The starting design was an antibody Fv set against a largely helical face of a carrier domain-containing protein from Micromonospora sp. CB01531. Loops from both the heavy chain (HC) and the light chain (LC) gathered around one helix, with the HC also reaching a second helix and the LC covering an adjoining loop.

Target sequence: MFALVCQEICDALPYVEQGSIAGDISMRDLGANSLERMDVVVCSSHRLNIIVTADRLRDVDTIDGLVDVLWAAVQETA

Starting design: VH: EVQLQQSGAELVRPGSSVKISCKGSGYDFNRHALNWVKQRPGQGLEWIGQIIPDYDIINYNGKFKGKATLTADKSSSTAYMQLSSLTSEDSAVYFCASEGEPGKFAMNFWGQGTSVTVSS VL: DIVLTQSPASLTVSLGQRATISCRASESLLYFGVNFLHWYQQKPGQPPKLLIYRASNLASGIPARFSGSGSRTDFTLTINPVEADDVATYYCQQSLLRPATFGGGTKLEIK

The predicted pose of the binder on its target:
Amino acid sequence: MFALVCQEICDALPYVEQGSIAGDISMRDLGANSLERMDVVVCSSHRLNIIVTADRLRDVDTIDGLVDVLWAAVQETA
Amino acid sequence: EVQLQQSGAELVRPGSSVKISCKGSGYDFNRHALNWVKQRPGQGLEWIGQIIPDYDIINYNGKFKGKATLTADKSSSTAYMQLSSLTSEDSAVYFCASEGEPGKFAMNFWGQGTSVTVSS
Amino acid sequence: DIVLTQSPASLTVSLGQRATISCRASESLLYFGVNFLHWYQQKPGQPPKLLIYRASNLASGIPARFSGSGSRTDFTLTINPVEADDVATYYCQQSLLRPATFGGGTKLEIK
């Protein structure tokens, strides 16, 4: 799952190297604006076949935090 | 140029199985969802399922669970659909279709279709 | 499953006139500002061809006389002006939730 999210980040921010993405940083730290961050969430959700509400993302800051929310949503729909 | 090339028409007997293929070229085949769609003569379109080869993600329409089996060979950029226990209800044209353009969420590349005819 | 209801089932128009096709979804297709509703054209003996993605975006190579509008549950495909090459069946499709589903189709004919 982390690799899937990293690929979506690289698609939205083509100047970011996939191997340089750490889970303890935020997409903001990588230079992502609000639209780019939304794109990562939407694309990841679509690929994973899940729906995640905005309130579940409210306190998410790091890439690991995003992965945790997405994974929990996958487990809930399995 | 993006292409999805499907295997040729199949004439098969009831109770048998058939495996049809869809080979992609001109885009990153393994990264994107490859969908399968059924169309019976004179009828609408019905989604069977999808496979995303790089992530080993497979989703089935519950109507086709047990009927269709989706696989892929990443090294050859080829997806397969096996249809089992064939009946006349399975006679149709089957399309593969890719979501091969990021951010569109639509099936933007389509194969030419494979006709499967189940006859006694 | 999300049900898509198209209307009309068939439509006959004169060359140069406007054709309007409706698609209604049983649930909202809006997710983070994106409508997961798409339109396809299919001619006999051919695969479907993408016309409009995400409700209103014209696909590559599609003439500007095709347009899409709507949001959430109510969507419209407009063809203006209708040309002879537009004789086909048109389908809406949602990709928000699996199984992906199609509308029942609308046949367009020219009189």
């Amino acid at each position: 799952m982390f690799a899937l999210v990293c690929q979506e980040i690289c698609d939205a921010l083509p100047y970011v190297e996939q191997g340089s993405i750490a889970g303890d940083i935020s997409m903001r730290d990588l230079g992502a604006n609000s639209l780019e961050r939304m794109d990562v969430v939407v694309c990841s959700s679509h690929r994973l076949n899940i729906i995640v509400t905005a309130d579940r993302l409210r306190d998410v800051d790091t890439i690991d935090g995003l992965v945790d929310v997405l994974w929990a949503a996958v487990q809930e729909t399995a | 140029e993006v292409q999805l090339q499907q295997s040729g028409a199949e004439l098969v007997r009831p109770g048998s199985s058939v495996k049809i293929s869809c080979k992609g070229s001109g885009y990153d085949f393994n990264r994107h969802a490859l969908n399968w769609v059924k169309q019976r003569p004179g009828q609408g379109l019905e989604w069977i399922g999808q496979i995303i080869p790089d992530y080993d993600i497979i989703n089935y329409n519950g109507k086709f669970k047990g009927k269709a089996t989706l696989t892929a060979d990443k090294s050859s950029s080829t997806a397969y659909m096996q249809l089992s226990s064939l009946t006349s209800e399975d006679s149709a044209v089957y399309f593969c279709a890719s979501e091969g353009e990021p951010g569109k969420f639509a099936m933007n590349f389509w194969g030419q279709g494979t006709s499967v005819t189940v006859s006694s | 499953d999300i049900v898509l209801t198209q209307s009309p089932a068939s439509l006959t128009v004169s060359l140069g006139q406007r054709a309007t096709i409706s698609c209604r979804a049983s649930e909202s297709l809006l997710y983070f500002g994106v409508n997961f509703l798409h339109w396809y054209q299919q001619k006999p003996g051919q695969p479907p061809k993408l016309l409009i993605y995400r409700a209103s975006n014209l696909a590559s190579g599609i003439p500007a006389r095709f347009s899409g509008s709507g949001s959430r549950t109510d969507f419209t495909l407009t063809i203006n002006p209708v040309e002879a090459d537009d004789v086909a069946t048109y389908y809406c499709q949602q990709s928000l939730l699996r199984p992906a589903t199609f509308g029942g189709g609308t046949k367009l004919e020219i009189k």

Residues are numbered sequentially along each chain, and those without an HC or LC label belong to the target. All structures and binding changes described here were computed from a model of the interface, not measured.

The first step, LC R98G, removed an arginine that lay against N49 and hydrogen-bonded to the backbone of H46. In a word, the prediction was better. The glycine formed a backbone hydrogen bond to N49, while LC F32 lost its contact with V52. These changes did not readily explain the gain. The variant became the running best.

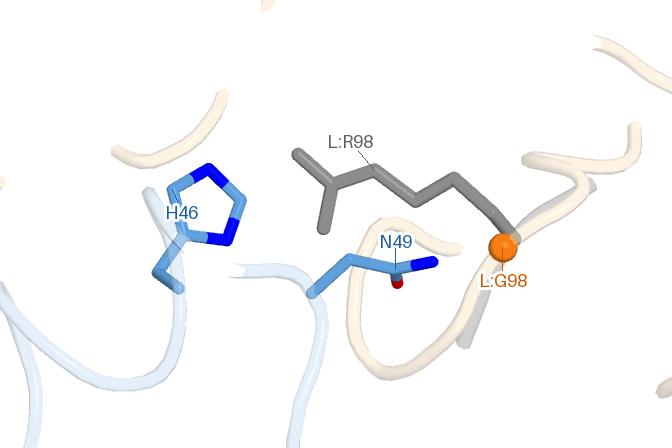
LC R98G beside H46 and N49, with the old side chain in gray, the new residue in orange and the target residues in blue. In every panel, a dashed line is a polar contact in that particular model; a bond that most other predictions lack is treated as absent in the text.

LC F36R put a charged side chain in place of a ring that rested on V42 and H46. Following this mutation, the binder was predicted to hold the target far less tightly, and the running best stood. The arginine only grazed V42, suggesting that a flexible cation was a poor substitute for a flat, nonpolar surface.

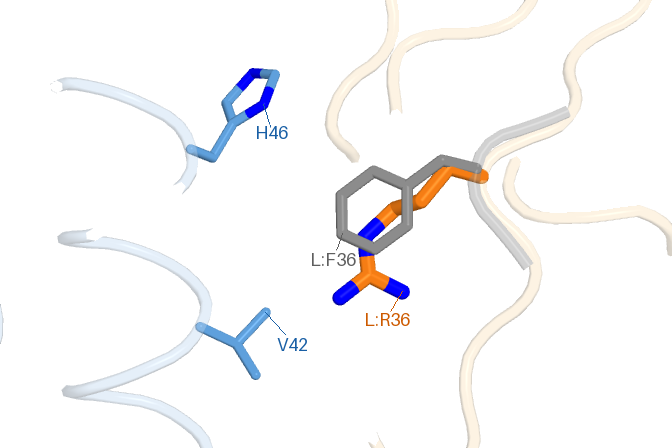
LC F36R with target residues V42 and H46.

The next step combined LC Y31R and LC F36V. The tyrosine had touched S45, I51 and V52, hydrogen-bonding to S45 and the V52 backbone, while the phenylalanine had covered V42 and H46. The variant was expected to bind far worse and was dropped. The model could not place it reliably on the target, so no new contacts could be read, nor the loss divided between the mutations.

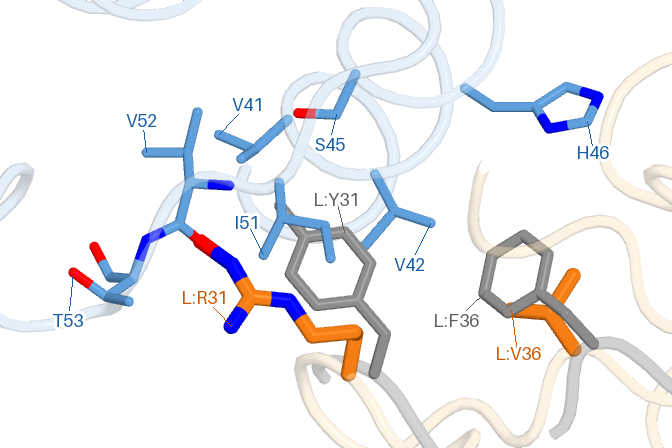
LC Y31R and LC F36V with target residues including V42, S45, H46, I51 and V52.

HC F105G and LC S95Y were also made together. The phenylalanine had lain across V42, C43 and H46, and the serine backbone had hydrogen-bonded to H46. The computed verdict was worse, and neither was kept. The tyrosine preserved that bond and leaned on H46, and LC L97 gained I50, but the glycine scarcely reached H46. Lost ring packing may have outweighed the additions, although neither mutation was tested alone.

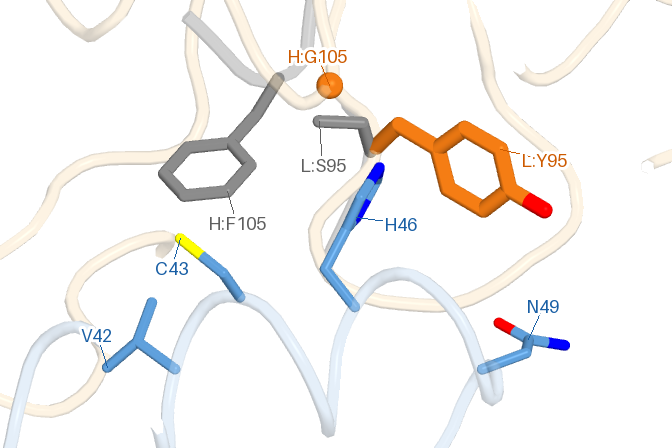
HC F105G and LC S95Y with target residues V42, C43, H46 and N49.

LC F32V shortened a side chain that sat among M38, V41, V42, A54 and L57. With this change, predicted binding weakened, so the phenylalanine stayed. Valine reached only M38 and V42. It matched the greasy character of the patch but was apparently too small to span it.

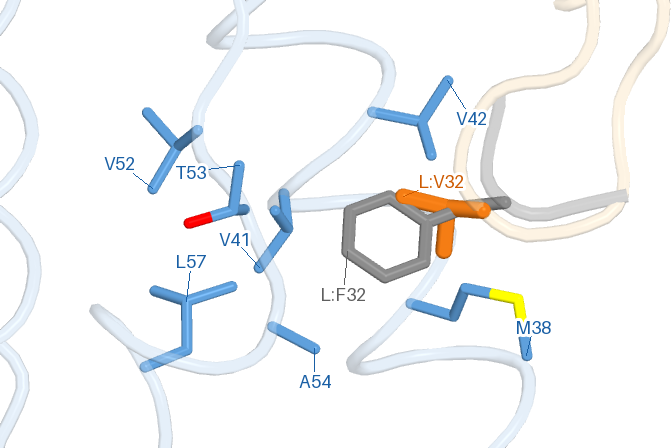
LC F32V with target residues including M38, V41, V42, A54 and L57.

LC G98H added a side chain where glycine had offered a backbone hydrogen bond to N49. In the model, the variant bound about as well as the running best, which kept its glycine. Histidine retained the backbone bond and added both packing and hydrogen bonding with N49. Elsewhere, HC Y55 replaced HC I52 against R47, and LC F32 regained V52. The richer contacts brought no evident benefit, perhaps because bonding to N49 merely replaced bonding to water.

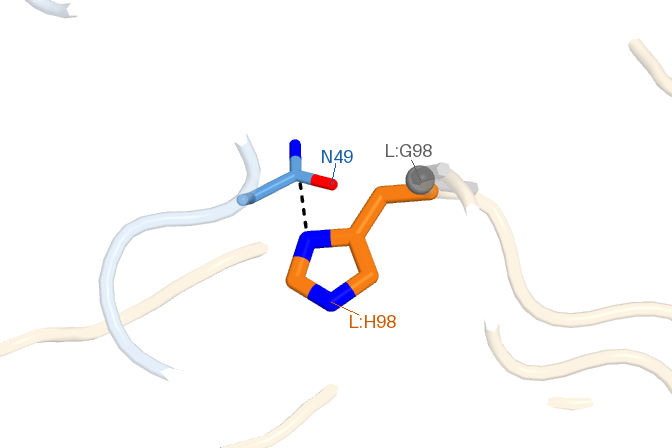
LC G98H with target residue N49.

LC Y31M exchanged the tyrosine lying along S45, I51 and V52 for a flexible, nonpolar chain. Put briefly, the prediction was far worse, and the mutation was discarded. No dependable bound arrangement emerged. Methionine has neither a rigid ring nor a hydroxyl to bond with S45 and the V52 backbone, and either absence could have mattered.

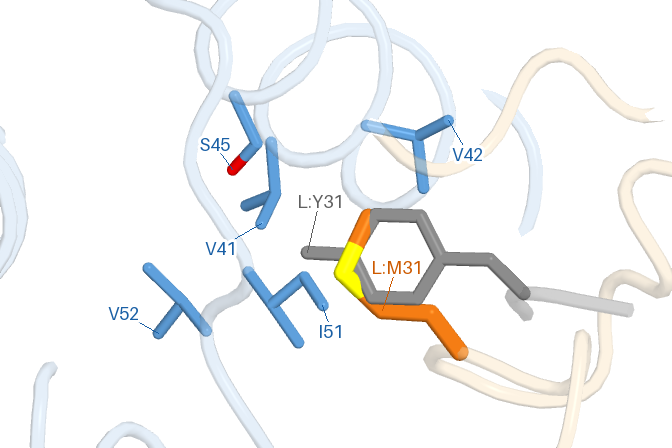
LC Y31M with target residues V41, V42, S45, I51 and V52.

LC F36Y added a hydroxyl to the ring that met V42 and H46. After this mutation, the binder was expected to bind far less tightly, and the running best was unchanged. The tyrosine kept V42 but lost H46, and LC Y31 lost both its packing and its hydrogen bond with S45. The site probably had little room for a polar tip, and accommodating one seemed to disturb the neighboring residue.

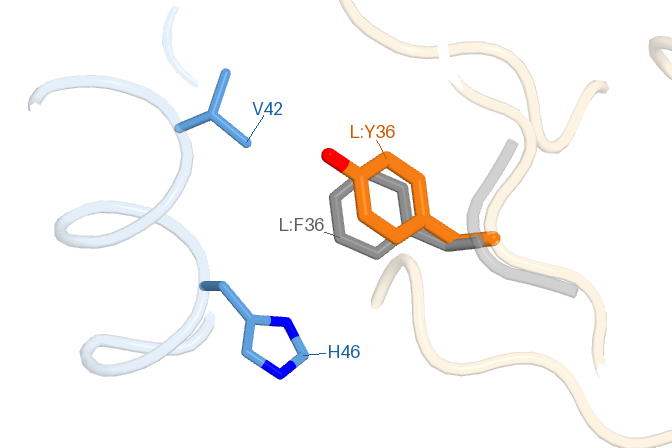
LC F36Y with target residues V42 and H46.

LC Y31F made the opposite chemical change, taking the hydroxyl from the tyrosine that bonded to S45 and the V52 backbone. This variant bound far worse by computation and was set aside. The ring still touched S45, I51 and V52, and now V42 too, but the hydrogen bonds were gone. Because the packing survived, the result pointed to the hydroxyl as a major part of recognition here.

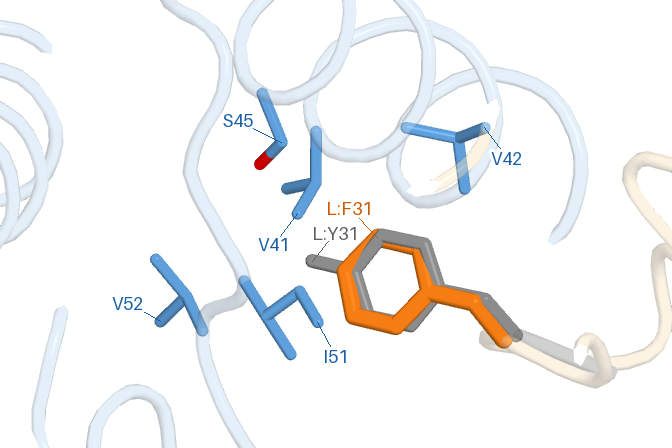
LC Y31F with target residues V41, V42, S45, I51 and V52.

HC I57F enlarged a residue that had only brushed L4, R47 and L48. The modelled effect, in a word, was worse, and isoleucine was retained. The new ring settled against L48, and HC Y55 picked up A3. The added contacts did not account for the decline.

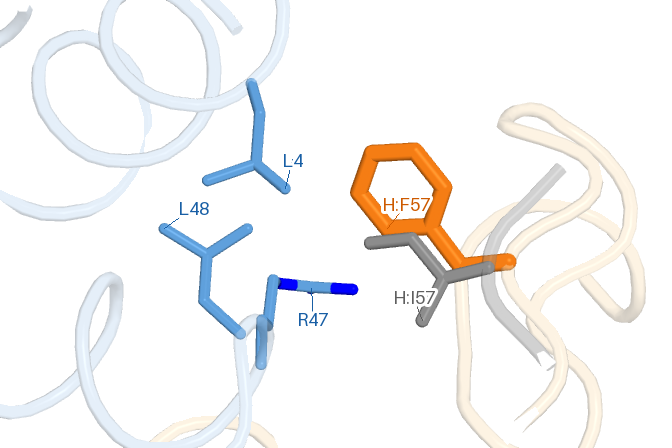
HC I57F with target residues L4, R47 and L48.

HC H32G removed a histidine in glancing contact with R47. Following the change, predicted binding was weaker, so it was not carried forward. Glycine remained at the fringe of R47, but HC E99 lost its hydrogen bond to H46, and LC L97 parted from I51. The histidine may have supported the surrounding loops in a way that flexible glycine could not.

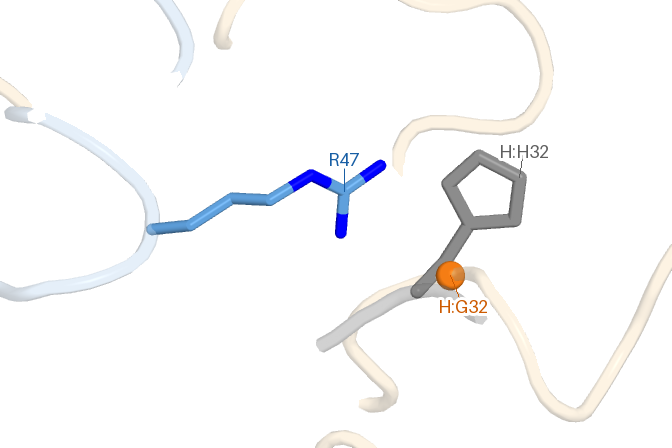
HC H32G with target residue R47.

HC F105P replaced the ring spanning V42, C43 and H46 with proline. The variant was predicted to bind worse and was left behind. Proline touched only H46. HC E99 traded its hydrogen bond with H46 for a salt bridge to R47, HC K104 paired with D39, and HC R31 lost Q7 along with its proximity to the like-charged R47. Seemingly better electrostatics did not repay the lost packing, a reading consistent with the earlier variant carrying glycine here.

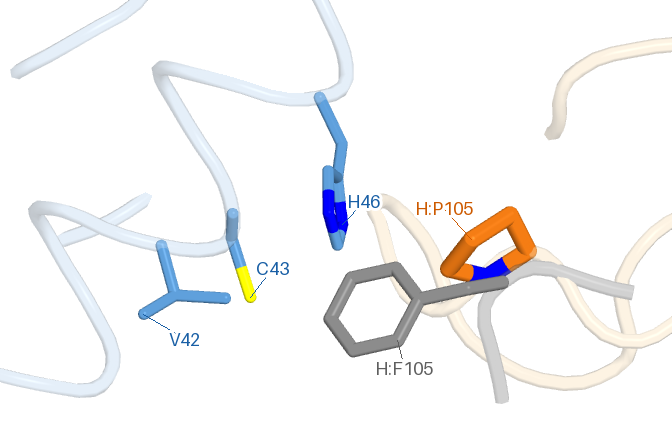
HC F105P with target residues V42, C43 and H46.

HC P102R altered a proline in the same loop that had no steady contact with the target. The prediction came down to one word, better, and the variant became the running best. Arginine formed salt bridges with E8, D11 and D39, hydrogen-bonded to the E8 backbone, and lay against D11 and C43. Meanwhile, the charge of HC R31 no longer sat close to R47, and LC F36 lost H46. The gain most likely came from a long, positive side chain reaching a cluster of acids.

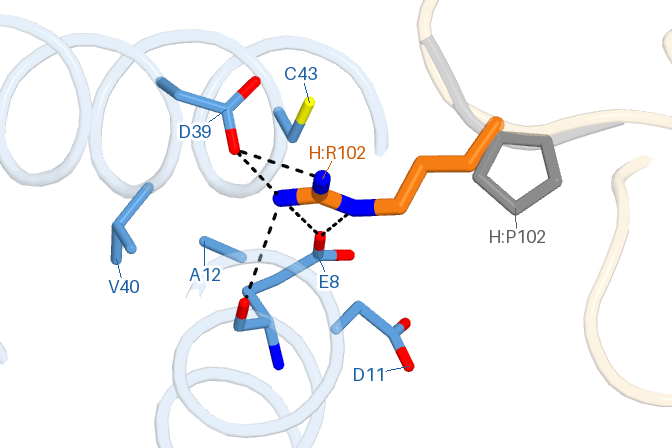
HC P102R with target residues including E8, D11, D39 and C43.

The following step paired HC Y55W with LC G98R, restoring the original LC arginine. The tyrosine had rested on L4 and R47, and the glycine backbone had bonded to N49. With both mutations, the binder was expected to bind more tightly, and it became the running best. Tryptophan covered A3 and L4, while arginine again touched N49 and bonded to the H46 backbone. LC F36 regained H46, and LC L97 lost N49. The broad indole plausibly suited the nonpolar A3 and L4, but its share was not isolated, and the earlier preference for glycine had been seen in a different background.

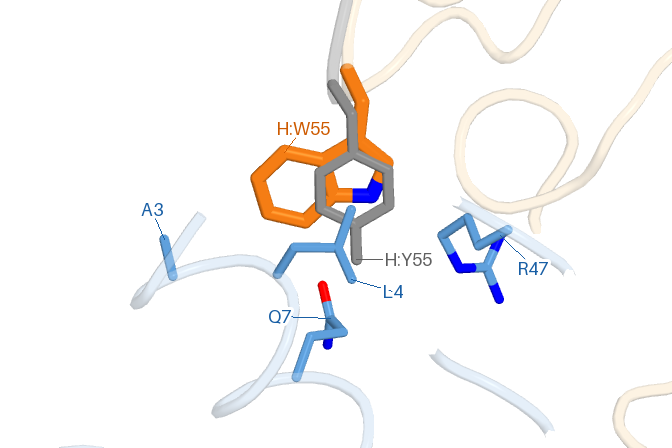
HC Y55W with target residues A3, L4, Q7 and R47.

HC R31P removed an arginine that touched Q7, formed a salt bridge with D11 and bonded through its backbone to R47. The variant was computed to bind about equally, and the running best stood. Proline kept only the backbone bond, while LC Y31 gained V42. The arginine side chain appeared dispensable, possibly because HC R102 also engaged D11.

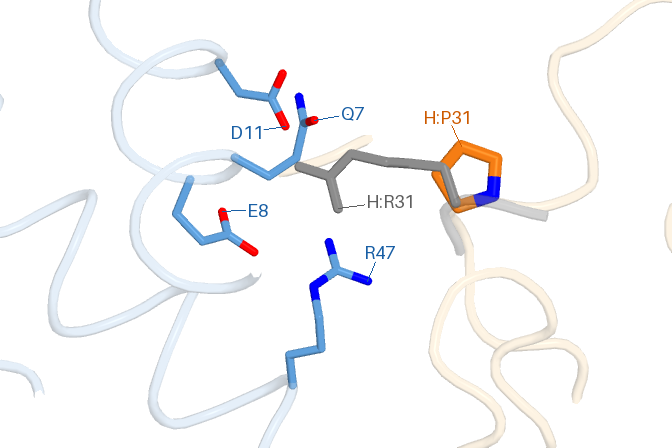
HC R31P with target residues Q7, E8, D11 and R47.

The best design overall differed from the start only by HC Y55W and HC P102R, since LC position 98 had returned to arginine. It was predicted to bind far better than the starting design, with a confidently modelled interface.

Final design: VH: EVQLQQSGAELVRPGSSVKISCKGSGYDFNRHALNWVKQRPGQGLEWIGQIIPDWDIINYNGKFKGKATLTADKSSSTAYMQLSSLTSEDSAVYFCASEGERGKFAMNFWGQGTSVTVSS VL: DIVLTQSPASLTVSLGQRATISCRASESLLYFGVNFLHWYQQKPGQPPKLLIYRASNLASGIPARFSGSGSRTDFTLTINPVEADDVATYYCQQSLLRPATFGGGTKLEIK

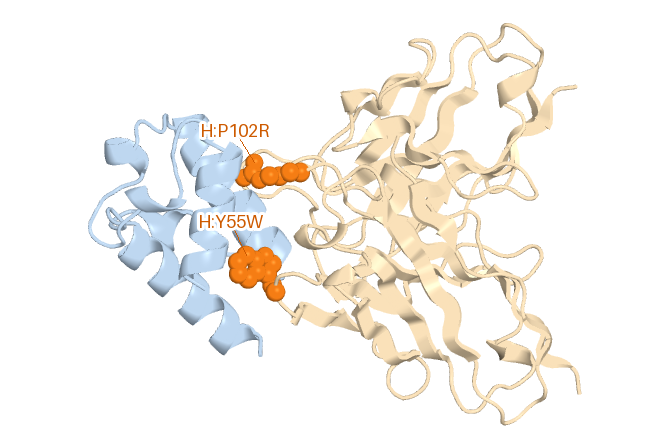
The whole final complex, with the target in pale blue, the binder in pale orange and the changed side chains, HC W55 and HC R102, as orange spheres.

Taken together, the predictions favored an aromatic core around the helix bearing V42 and H46. It called for tyrosine at LC 31, with its hydroxyl available to S45 and the V52 backbone, and for phenylalanine at LC 32, LC 36 and HC 105 to cover the adjoining, largely nonpolar surface. Beyond the core, they favored arginine at HC 102, facing E8, D11 and D39, and less certainly tryptophan at HC 55, over A3 and L4. LC 98 tolerated quite different side chains, as did HC 31 in the final background. The changes to avoid were shrinking the core rings, removing the LC Y31 hydroxyl, placing a charge or hydroxyl at LC 36, enlarging HC I57 to phenylalanine and stripping HC H32 to glycine.